# Designing a nanobody against RelE

The target is the addiction module toxin RelE from Candidatus Woesebacteria.

Target sequence: MEVVVTPQAKKQIKKLSKVTQILIVEKLKKLELGILVNFQKLSGYKGAFRVRVGNYRIVYRLLKGKAYVVLVGHRKEIYLLLRKLLG

Starting nanobody, numbered sequentially rather than by an antibody scheme: QVQLVESGGGLVQAGGSLRLSCAASGSIGSIDAYGWYRQAPGKQRDFLAVINDDGDTIYADSVKGRFTISRDNAKNTAYLQMNSLKVEDTAVYYCAATLDSDRSKDYWGQGTQVTVSS

A model of the two together, with the target as the first chain:
């Protein structure tokens, strides 16, 4: 499955430490290969999913056969970011 | 101030094993993740392994199956068990850590030399 990282999510990843970026990128590779197993569907947001990476979360949407990574953030911040983005 | 100190490096015969340690000290709070890297003379620093707070691990293909990263959160220490060592594993080995309190940056140790003789 093609994975598309939005400009906002790319900026969020680039702010993270190098060690953390490695962890995030590996989860995105698993999503691209279709072997990611620890995702969770987000209640109240159609077609949106959350992946846990330690204390971090990746939020993506499935649209037209692609996964659009829309948010990457710390678990303490992700709820507020999600509300701000999706509404 | 945060400090990482690597130990356990040294000279070992090819086929042998070493265990590296990385002790974190100072105003560290909680550690999100540890990483191990290495740098041979004249080469770029190469990623080897990462472990997060949940115990998830990632390994570079060059060491997968031979190296194992682990952590002891009570001691603020990470480990790298290196088995089946090859001459090509000769390098300075560096530990890195990401703190929950400062998510934008890694802290690095000064490194420990590993030399594998044939």
């Amino acid at each position: 499955m093609e994975v598309v990282v939005t400009p906002q999510a790319k900026k969020q990843i680039k702010k993270l430490s190098k060690v953390t970026q490695i962890l995030i990128v590996e989860k995105l590779k698993k999503l691209e290969l279709g072997i990611l197993v620890n995702f969770q569907k987000l209640s109240g947001y159609k077609g949106a999913f959350r992946v846990r990476v330690g204390n971090y979360r990746i939020v993506y949407r499935l649209l037209k056969g692609k996964a659009y990574v829309v948010l990457v953030g710390h678990r303490k911040e992700i709820y507020l970011l999600l509300r701000k983005l999706l509404g | 101030q945060v400090q990482l100190v690597e130990s356990g490096g040294g000279l070992v015969q090819a086929g042998g094993s070493l265990r590296l340690s990385c002790a974190a000290s100072g105003s560290i709070g909680s550690i999100d993740a540890y990483g191990w890297y290495r740098q041979a003379p004249g080469k770029q620093r190469d990623f080897l392994a990462v472990i997060n707070d949940d115990g998830d691990t990632i390994y570079a293909d060059s060491v997968k199956g031979r190296f194992t990263i682990s952590r002891d959160n009570a001691k603020n220490t990470a480990y790298l068990q290196m088995n089946s060592l090859k001459v090509e594993d000769t390098a300075v080995y560096y530990c890195a850590a990401t703190l929950d309190s400062d998510r934008s940056k890694d802290y690095w140790g000064q490194g420990t030399q590993v030399t594998v003789s044939s």

All structures and effects on binding described here are computational predictions, not measurements.

## Side chains in CDR3 and CDR1

What does Arg103→Leu, in the binder's CDR3, do to the starting design?

Result: The predicted effect is strongly negative. Arg103 forms a salt bridge with target Glu77, rests against target His74 and shares a backbone hydrogen bond with target Ser17, although it also lies near the like charge of target Lys76. With leucine, the nanobody cannot be placed with confidence. A shorter, uncharged side chain cannot supply the salt bridge, which may explain the loss. The starting design remains the incumbent, the best design so far.

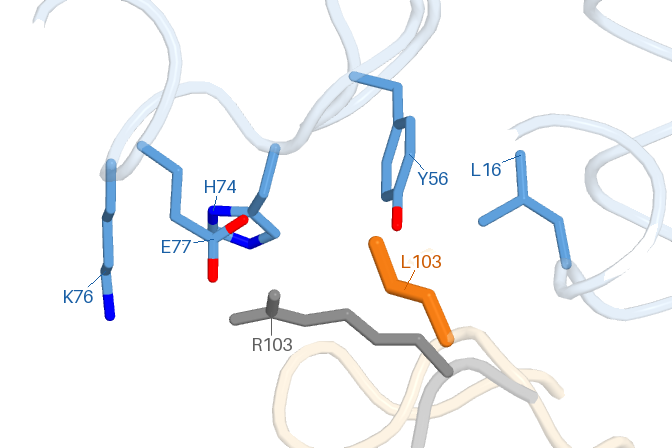
Arg103→Leu, with the old side chain in gray, the new one in orange, and target residues including His74, Lys76 and Glu77 in blue. In every panel, a dashed line is a polar contact in that particular model; only those that persist from model to model count as bonds in the text.

How does reversing the charge at the same position, Arg103→Glu, compare with the incumbent?

Result: Here too the predicted effect is strongly negative, and no reliable pose emerges. Glutamate could in principle pair with target Lys76, but it would also face target Glu77, arginine's former partner. The outcome suggests that complementing Glu77 matters more.

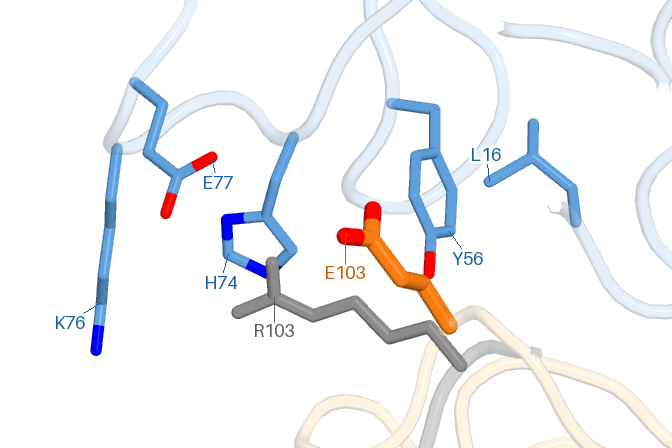
Arg103→Glu beside target His74, Lys76 and Glu77.

What follows from Gly35→Leu in the binder's CDR1?

Result: The change has a large negative predicted effect. Gly35 only grazes target Val19, and the leucine design has no dependable placement. Glycine has no side chain, so its light contact need not signal spare room: leucine may crowd the target or the nanobody's own neighbouring residues. Gly35 stays.

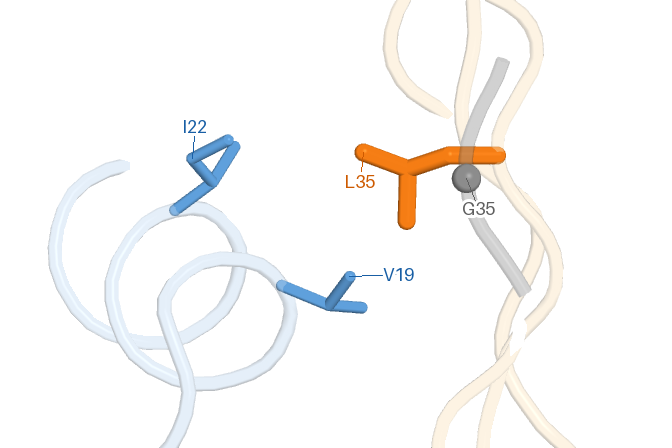
Gly35→Leu with target Val19 and Ile22.

## CDR2 beside target Arg52, Gly54 and Asn55

How does the design fare with Asp54→Thr in the binder's CDR2?

Result: The predicted effect is negative. Binder Asp54 makes a salt bridge with target Arg52, whereas the threonine design yields no trustworthy pose. Threonine removes the charge and also adds a branch next to the backbone, which can restrict a loop's shape. This design alone cannot separate those possibilities, and the incumbent stands.

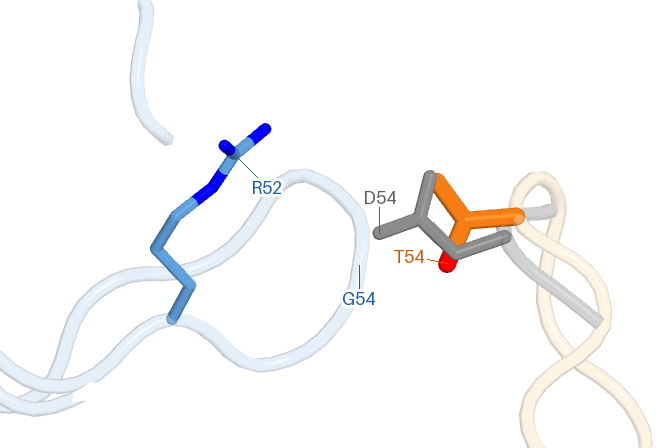
Asp54→Thr near target Arg52 and Gly54.

What about the neighbouring binder change, Asp53→Asn?

Result: Its predicted effect is positive, and this design becomes the incumbent. Asp53 makes only faint contact with target Asn55, while Asn53 forms a hydrogen bond to it. Binder Asp54 also gains a hydrogen bond to the backbone of target Gly54. Asparagine is about the size of aspartate but can donate hydrogen bonds as well as accept them, which plausibly suits this polar target loop. Asn53 is carried forward.

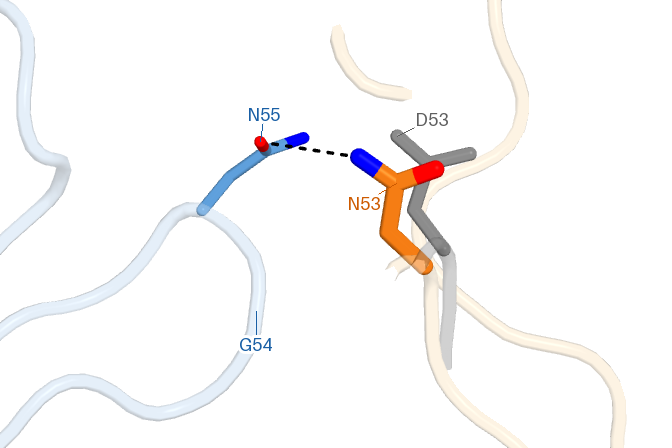
Asp53→Asn alongside target Gly54 and Asn55.

## Around target Ser17, Leu23 and Asn55

What happens with Ser104→Ile in the binder's CDR3?

Result: Against the new incumbent, the predicted effect is negative. Serine and isoleucine both just brush target Lys15, Leu16 and Ser17, and binder Asp106 even gains packing against Ser17. These contacts do not explain the decline. Ser104 is kept.

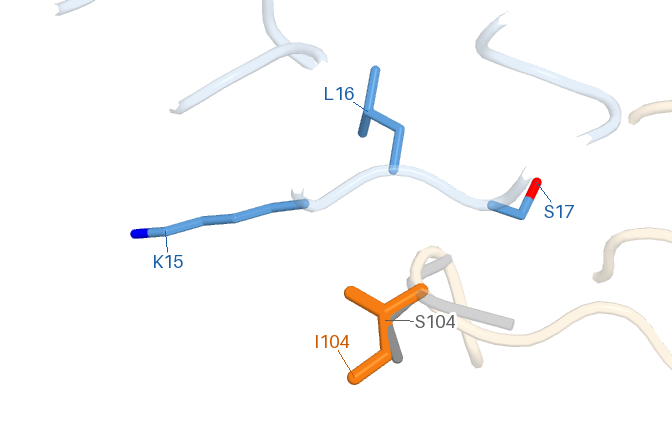
Ser104→Ile next to target Lys15, Leu16 and Ser17.

Further along CDR3, what is the effect of Asp106→Leu?

Result: A strongly negative effect is predicted. Binder Asp106 forms hydrogen bonds with target Ser17 and the backbone of target Lys18 and Val19, and it also lies against Val19. The leucine design has no convincing pose. Those target residues sit where a loop enters a helix, a place where exposed backbone NH groups often welcome a carboxylate. Leucine cannot accept their hydrogen bonds, which is a likely reason for the loss.

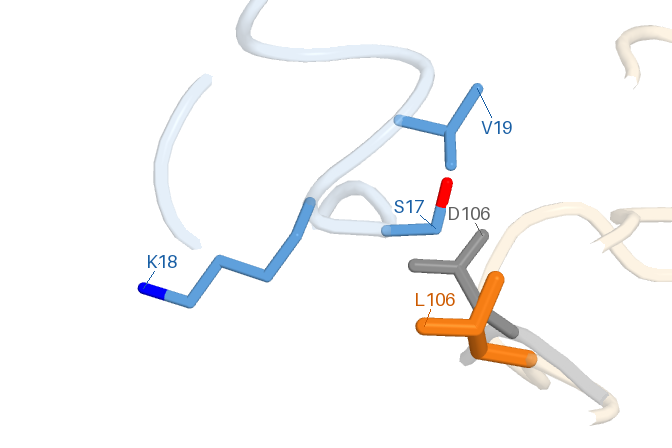
Asp106→Leu laid onto the earlier design's pose, with target Ser17, Lys18 and Val19.

How does the interface respond to Asn52→Tyr in the binder's CDR2?

Result: The predicted effect is large and negative. Binder Asn52 sits against Leu23 on the target helix, and with tyrosine the complex is no longer modelled reliably. The aromatic ring may be too bulky for a space that accommodates a small amide. The incumbent keeps Asn52.

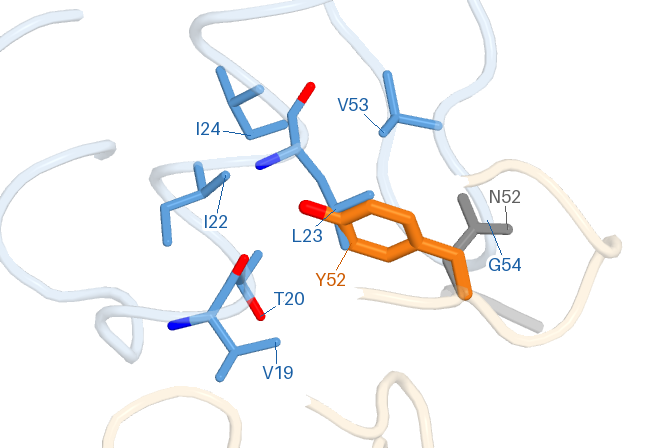
Asn52→Tyr superimposed on the earlier design's pose, among target residues including Val19, Ile22, Leu23 and Val53.

What does Asp106→Asn do in the binder's CDR3?

Result: This change is negative in the prediction. Asn106 keeps the hydrogen bond to target Ser17 but loses those to the backbone of Lys18 and Val19, along with the packing against Val19. Elsewhere, binder Asp54 loses its bond to the backbone of target Gly54. Similar shape seems insufficient: the start of the helix probably favors aspartate's negative charge and paired acceptor oxygens. Asp106 stays.

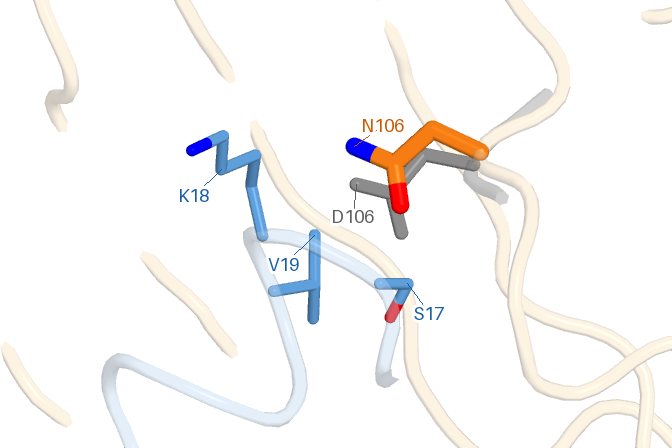
Asp106→Asn facing target Ser17, Lys18 and Val19.

In the binder's CDR1, what comes of Asp32→Leu?

Result: The design shows a strongly negative predicted effect and is set aside. In the incumbent, Asp32 nestles against target Asn55 and forms a hydrogen bond with it. Leucine leaves the nanobody's placement uncertain, perhaps because it covers a polar target residue without offering a bonding partner.

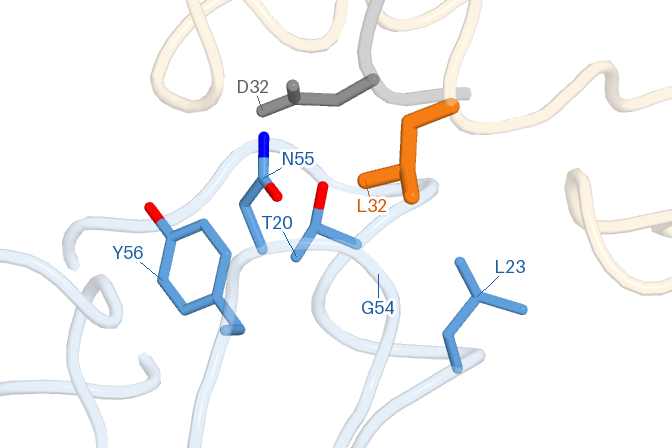
Asp32→Leu with target residues including Leu23, Asn55 and Tyr56.

How does a small side chain in CDR3, Asp106→Ala, compare?

Result: The predicted effect is strongly negative. Alanine has no side-chain atoms that could reproduce aspartate's hydrogen bonds to target Ser17, Lys18 and Val19, and no credible pose is found. Since small alanine and large leucine both fare very poorly, while polar asparagine costs less, lost polar bonding explains this position better than crowding does.

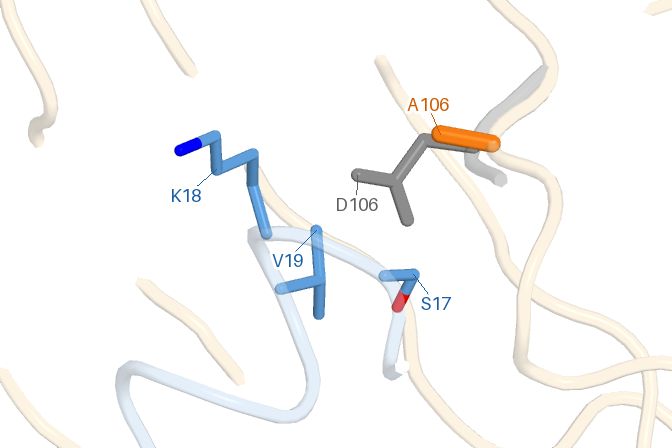
Asp106→Ala placed on the earlier design's pose, beside target Ser17, Lys18 and Val19.

What does Ser104→Thr bring to the binder's CDR3?

Result: The predicted effect is neutral, so the incumbent stays. Threonine, like serine, only skims target Lys15, Leu16 and Ser17. Taken with the isoleucine design, this may reflect a preference for a small hydroxyl-bearing residue, although no specific contact accounts for it.

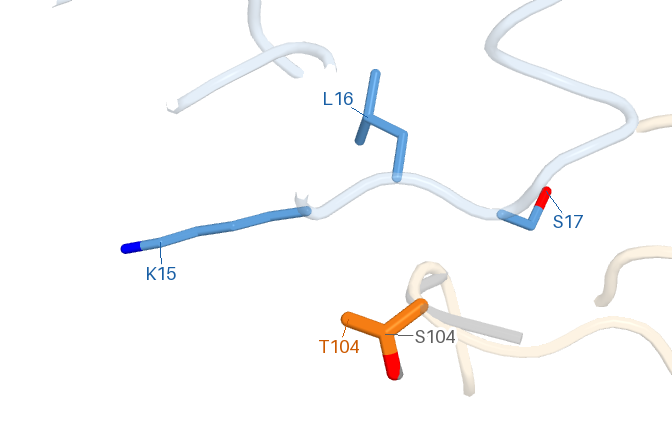
Ser104→Thr near target Lys15, Leu16 and Ser17.

## The target helix and the charged contacts of CDR2 and CDR3

What happens when a CDR2 side chain is lengthened by Asp56→Glu?

Result: A positive effect is predicted, making this design the incumbent, with both Asn53 and Glu56. The old and new binder residues each form a salt bridge with Lys27 on the target helix, so the contacts alone do not explain the gain. Glutamate's extra methylene may let the charges meet with less strain.

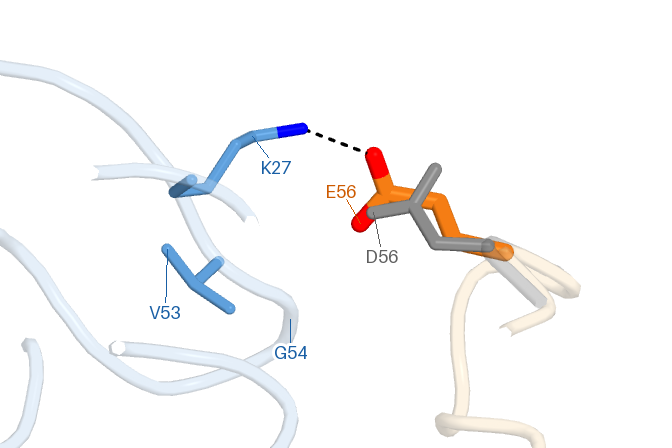
Asp56→Glu with target Lys27, Val53 and Gly54.

On this incumbent, what is the effect of Arg103→Asp in CDR3?

Result: The change has a strongly negative predicted effect. Binder Arg103 here lies against target Tyr56 and His74, while keeping its salt bridge to Glu77 and its backbone bond to Ser17. The aspartate design cannot be positioned reliably. A short acidic side chain probably gives up arginine's reach and also replaces attraction to Glu77 with repulsion. Arg103 is retained.

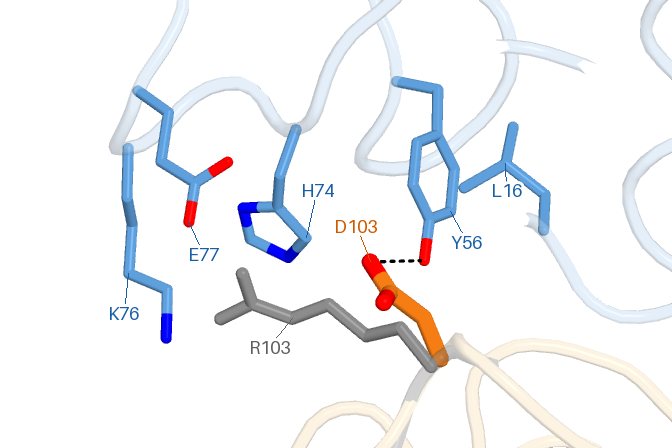
Arg103→Asp among target Tyr56, His74, Lys76 and Glu77.

How does Asp54→Ala in the binder's CDR2 turn out?

Result: The predicted effect is essentially neutral, and the incumbent keeps Asp54. Alanine gives up the salt bridge with target Arg52 and makes only slight contact with target Gly54. Binder Glu56 gains a hydrogen bond to that glycine's backbone, while binder Asp32 loses one to target Tyr56. The salt bridge therefore appears dispensable in this design. The earlier cost of threonine may reflect its branched shape, though the surrounding CDR2 sequence also differs between the two designs.

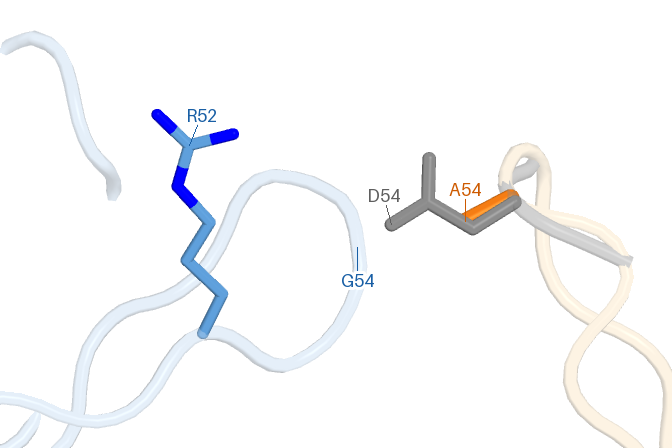
Asp54→Ala beside target Arg52 and Gly54.

What does shortening a CDR2 side chain with Ile58→Val do?

Result: The predicted effect is positive, and Val58 joins Asn53 and Glu56 in a new incumbent. Valine keeps isoleucine's contacts with target Ile22, Leu23 and Glu26, and binder Val50 gains packing against target Val19 and Ile22. Removing a little bulk while staying hydrophobic may allow this face of the nanobody to settle closer to the helix.

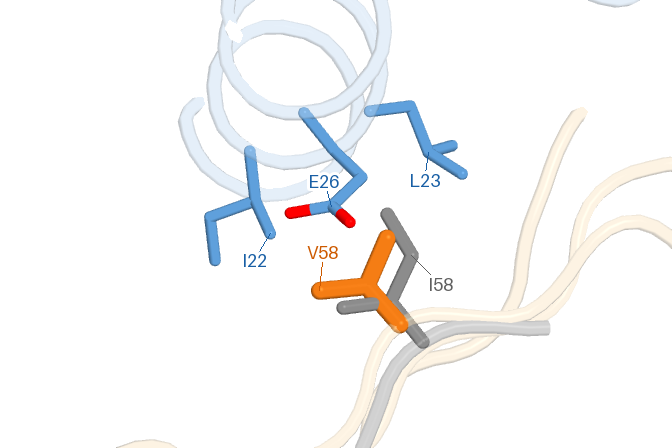
Ile58→Val against target Ile22, Leu23 and Glu26.

With those CDR2 changes in place, how does Arg103→Glu in CDR3 fare?

Result: The predicted effect is again strongly negative, and the incumbent stands. This time there is a pose to interpret. Binder Glu103 keeps the backbone hydrogen bond to target Ser17 and rests against target Tyr56 and His74. It avoids arginine's like-charge encounter with target Lys76, but the salt bridge to target Glu77 becomes a close approach of negative charges. Because backbone bonding and packing survive, charge is the likeliest cause, consistent with the leucine and aspartate designs, which also cannot form that bridge.

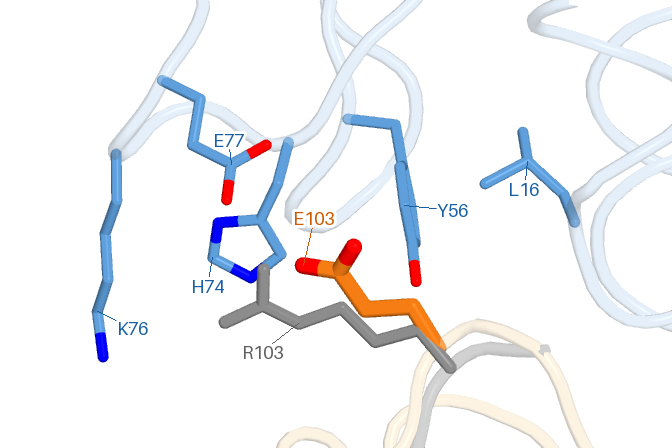
Arg103→Glu with target Tyr56, His74, Lys76 and Glu77.

## The interface as a whole

The best design overall carries Asp53→Asn, Asp56→Glu and Ile58→Val, all conservative changes in CDR2. Relative to the start, their combined predicted effect is strongly positive, and the interface is modelled with confidence.

Final sequence: QVQLVESGGGLVQAGGSLRLSCAASGSIGSIDAYGWYRQAPGKQRDFLAVINNDGETVYADSVKGRFTISRDNAKNTAYLQMNSLKVEDTAVYYCAATLDSDRSKDYWGQGTQVTVSS

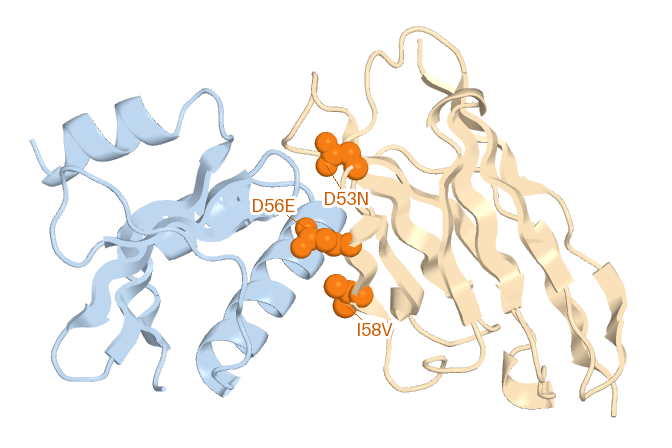
The whole final complex, with the target in pale blue, the binder in pale orange and the side chains that differ from the start as orange spheres.

The predictions favor a binder with specific charged anchors in CDR3. Position 106 does best with aspartate, bonded to target Ser17 and the backbone of Lys18 and Val19. Position 103 does best with arginine, lying against target His74 and paired with Glu77. Binder Thr98 and Asp100 add hydrogen bonds to target Ser17 and His74 respectively, though neither position is varied here.

Along the target helix, the predictions favor compact side chains: binder Val58 against Ile22, Leu23 and Glu26, and binder Asn52 against Leu23, supported by hydrophobic contacts from the untested Val50 and framework Phe47. Around that patch, they favor binder Glu56 for target Lys27, and the hydrogen-bonding side chains of binder Asp32 and Asn53 for target Asn55. Binder position 54 tolerates alanine, and position 104 tolerates threonine.

In the binder, the predictions argue against acidic residues or leucine at 103, loss of the carboxylate at 106, leucine at 32, added bulk at 35 or 52, threonine at 54 and isoleucine at 104. They favor keeping the polar anchors intact while making small adjustments to side-chain length and hydrogen bonding in CDR2.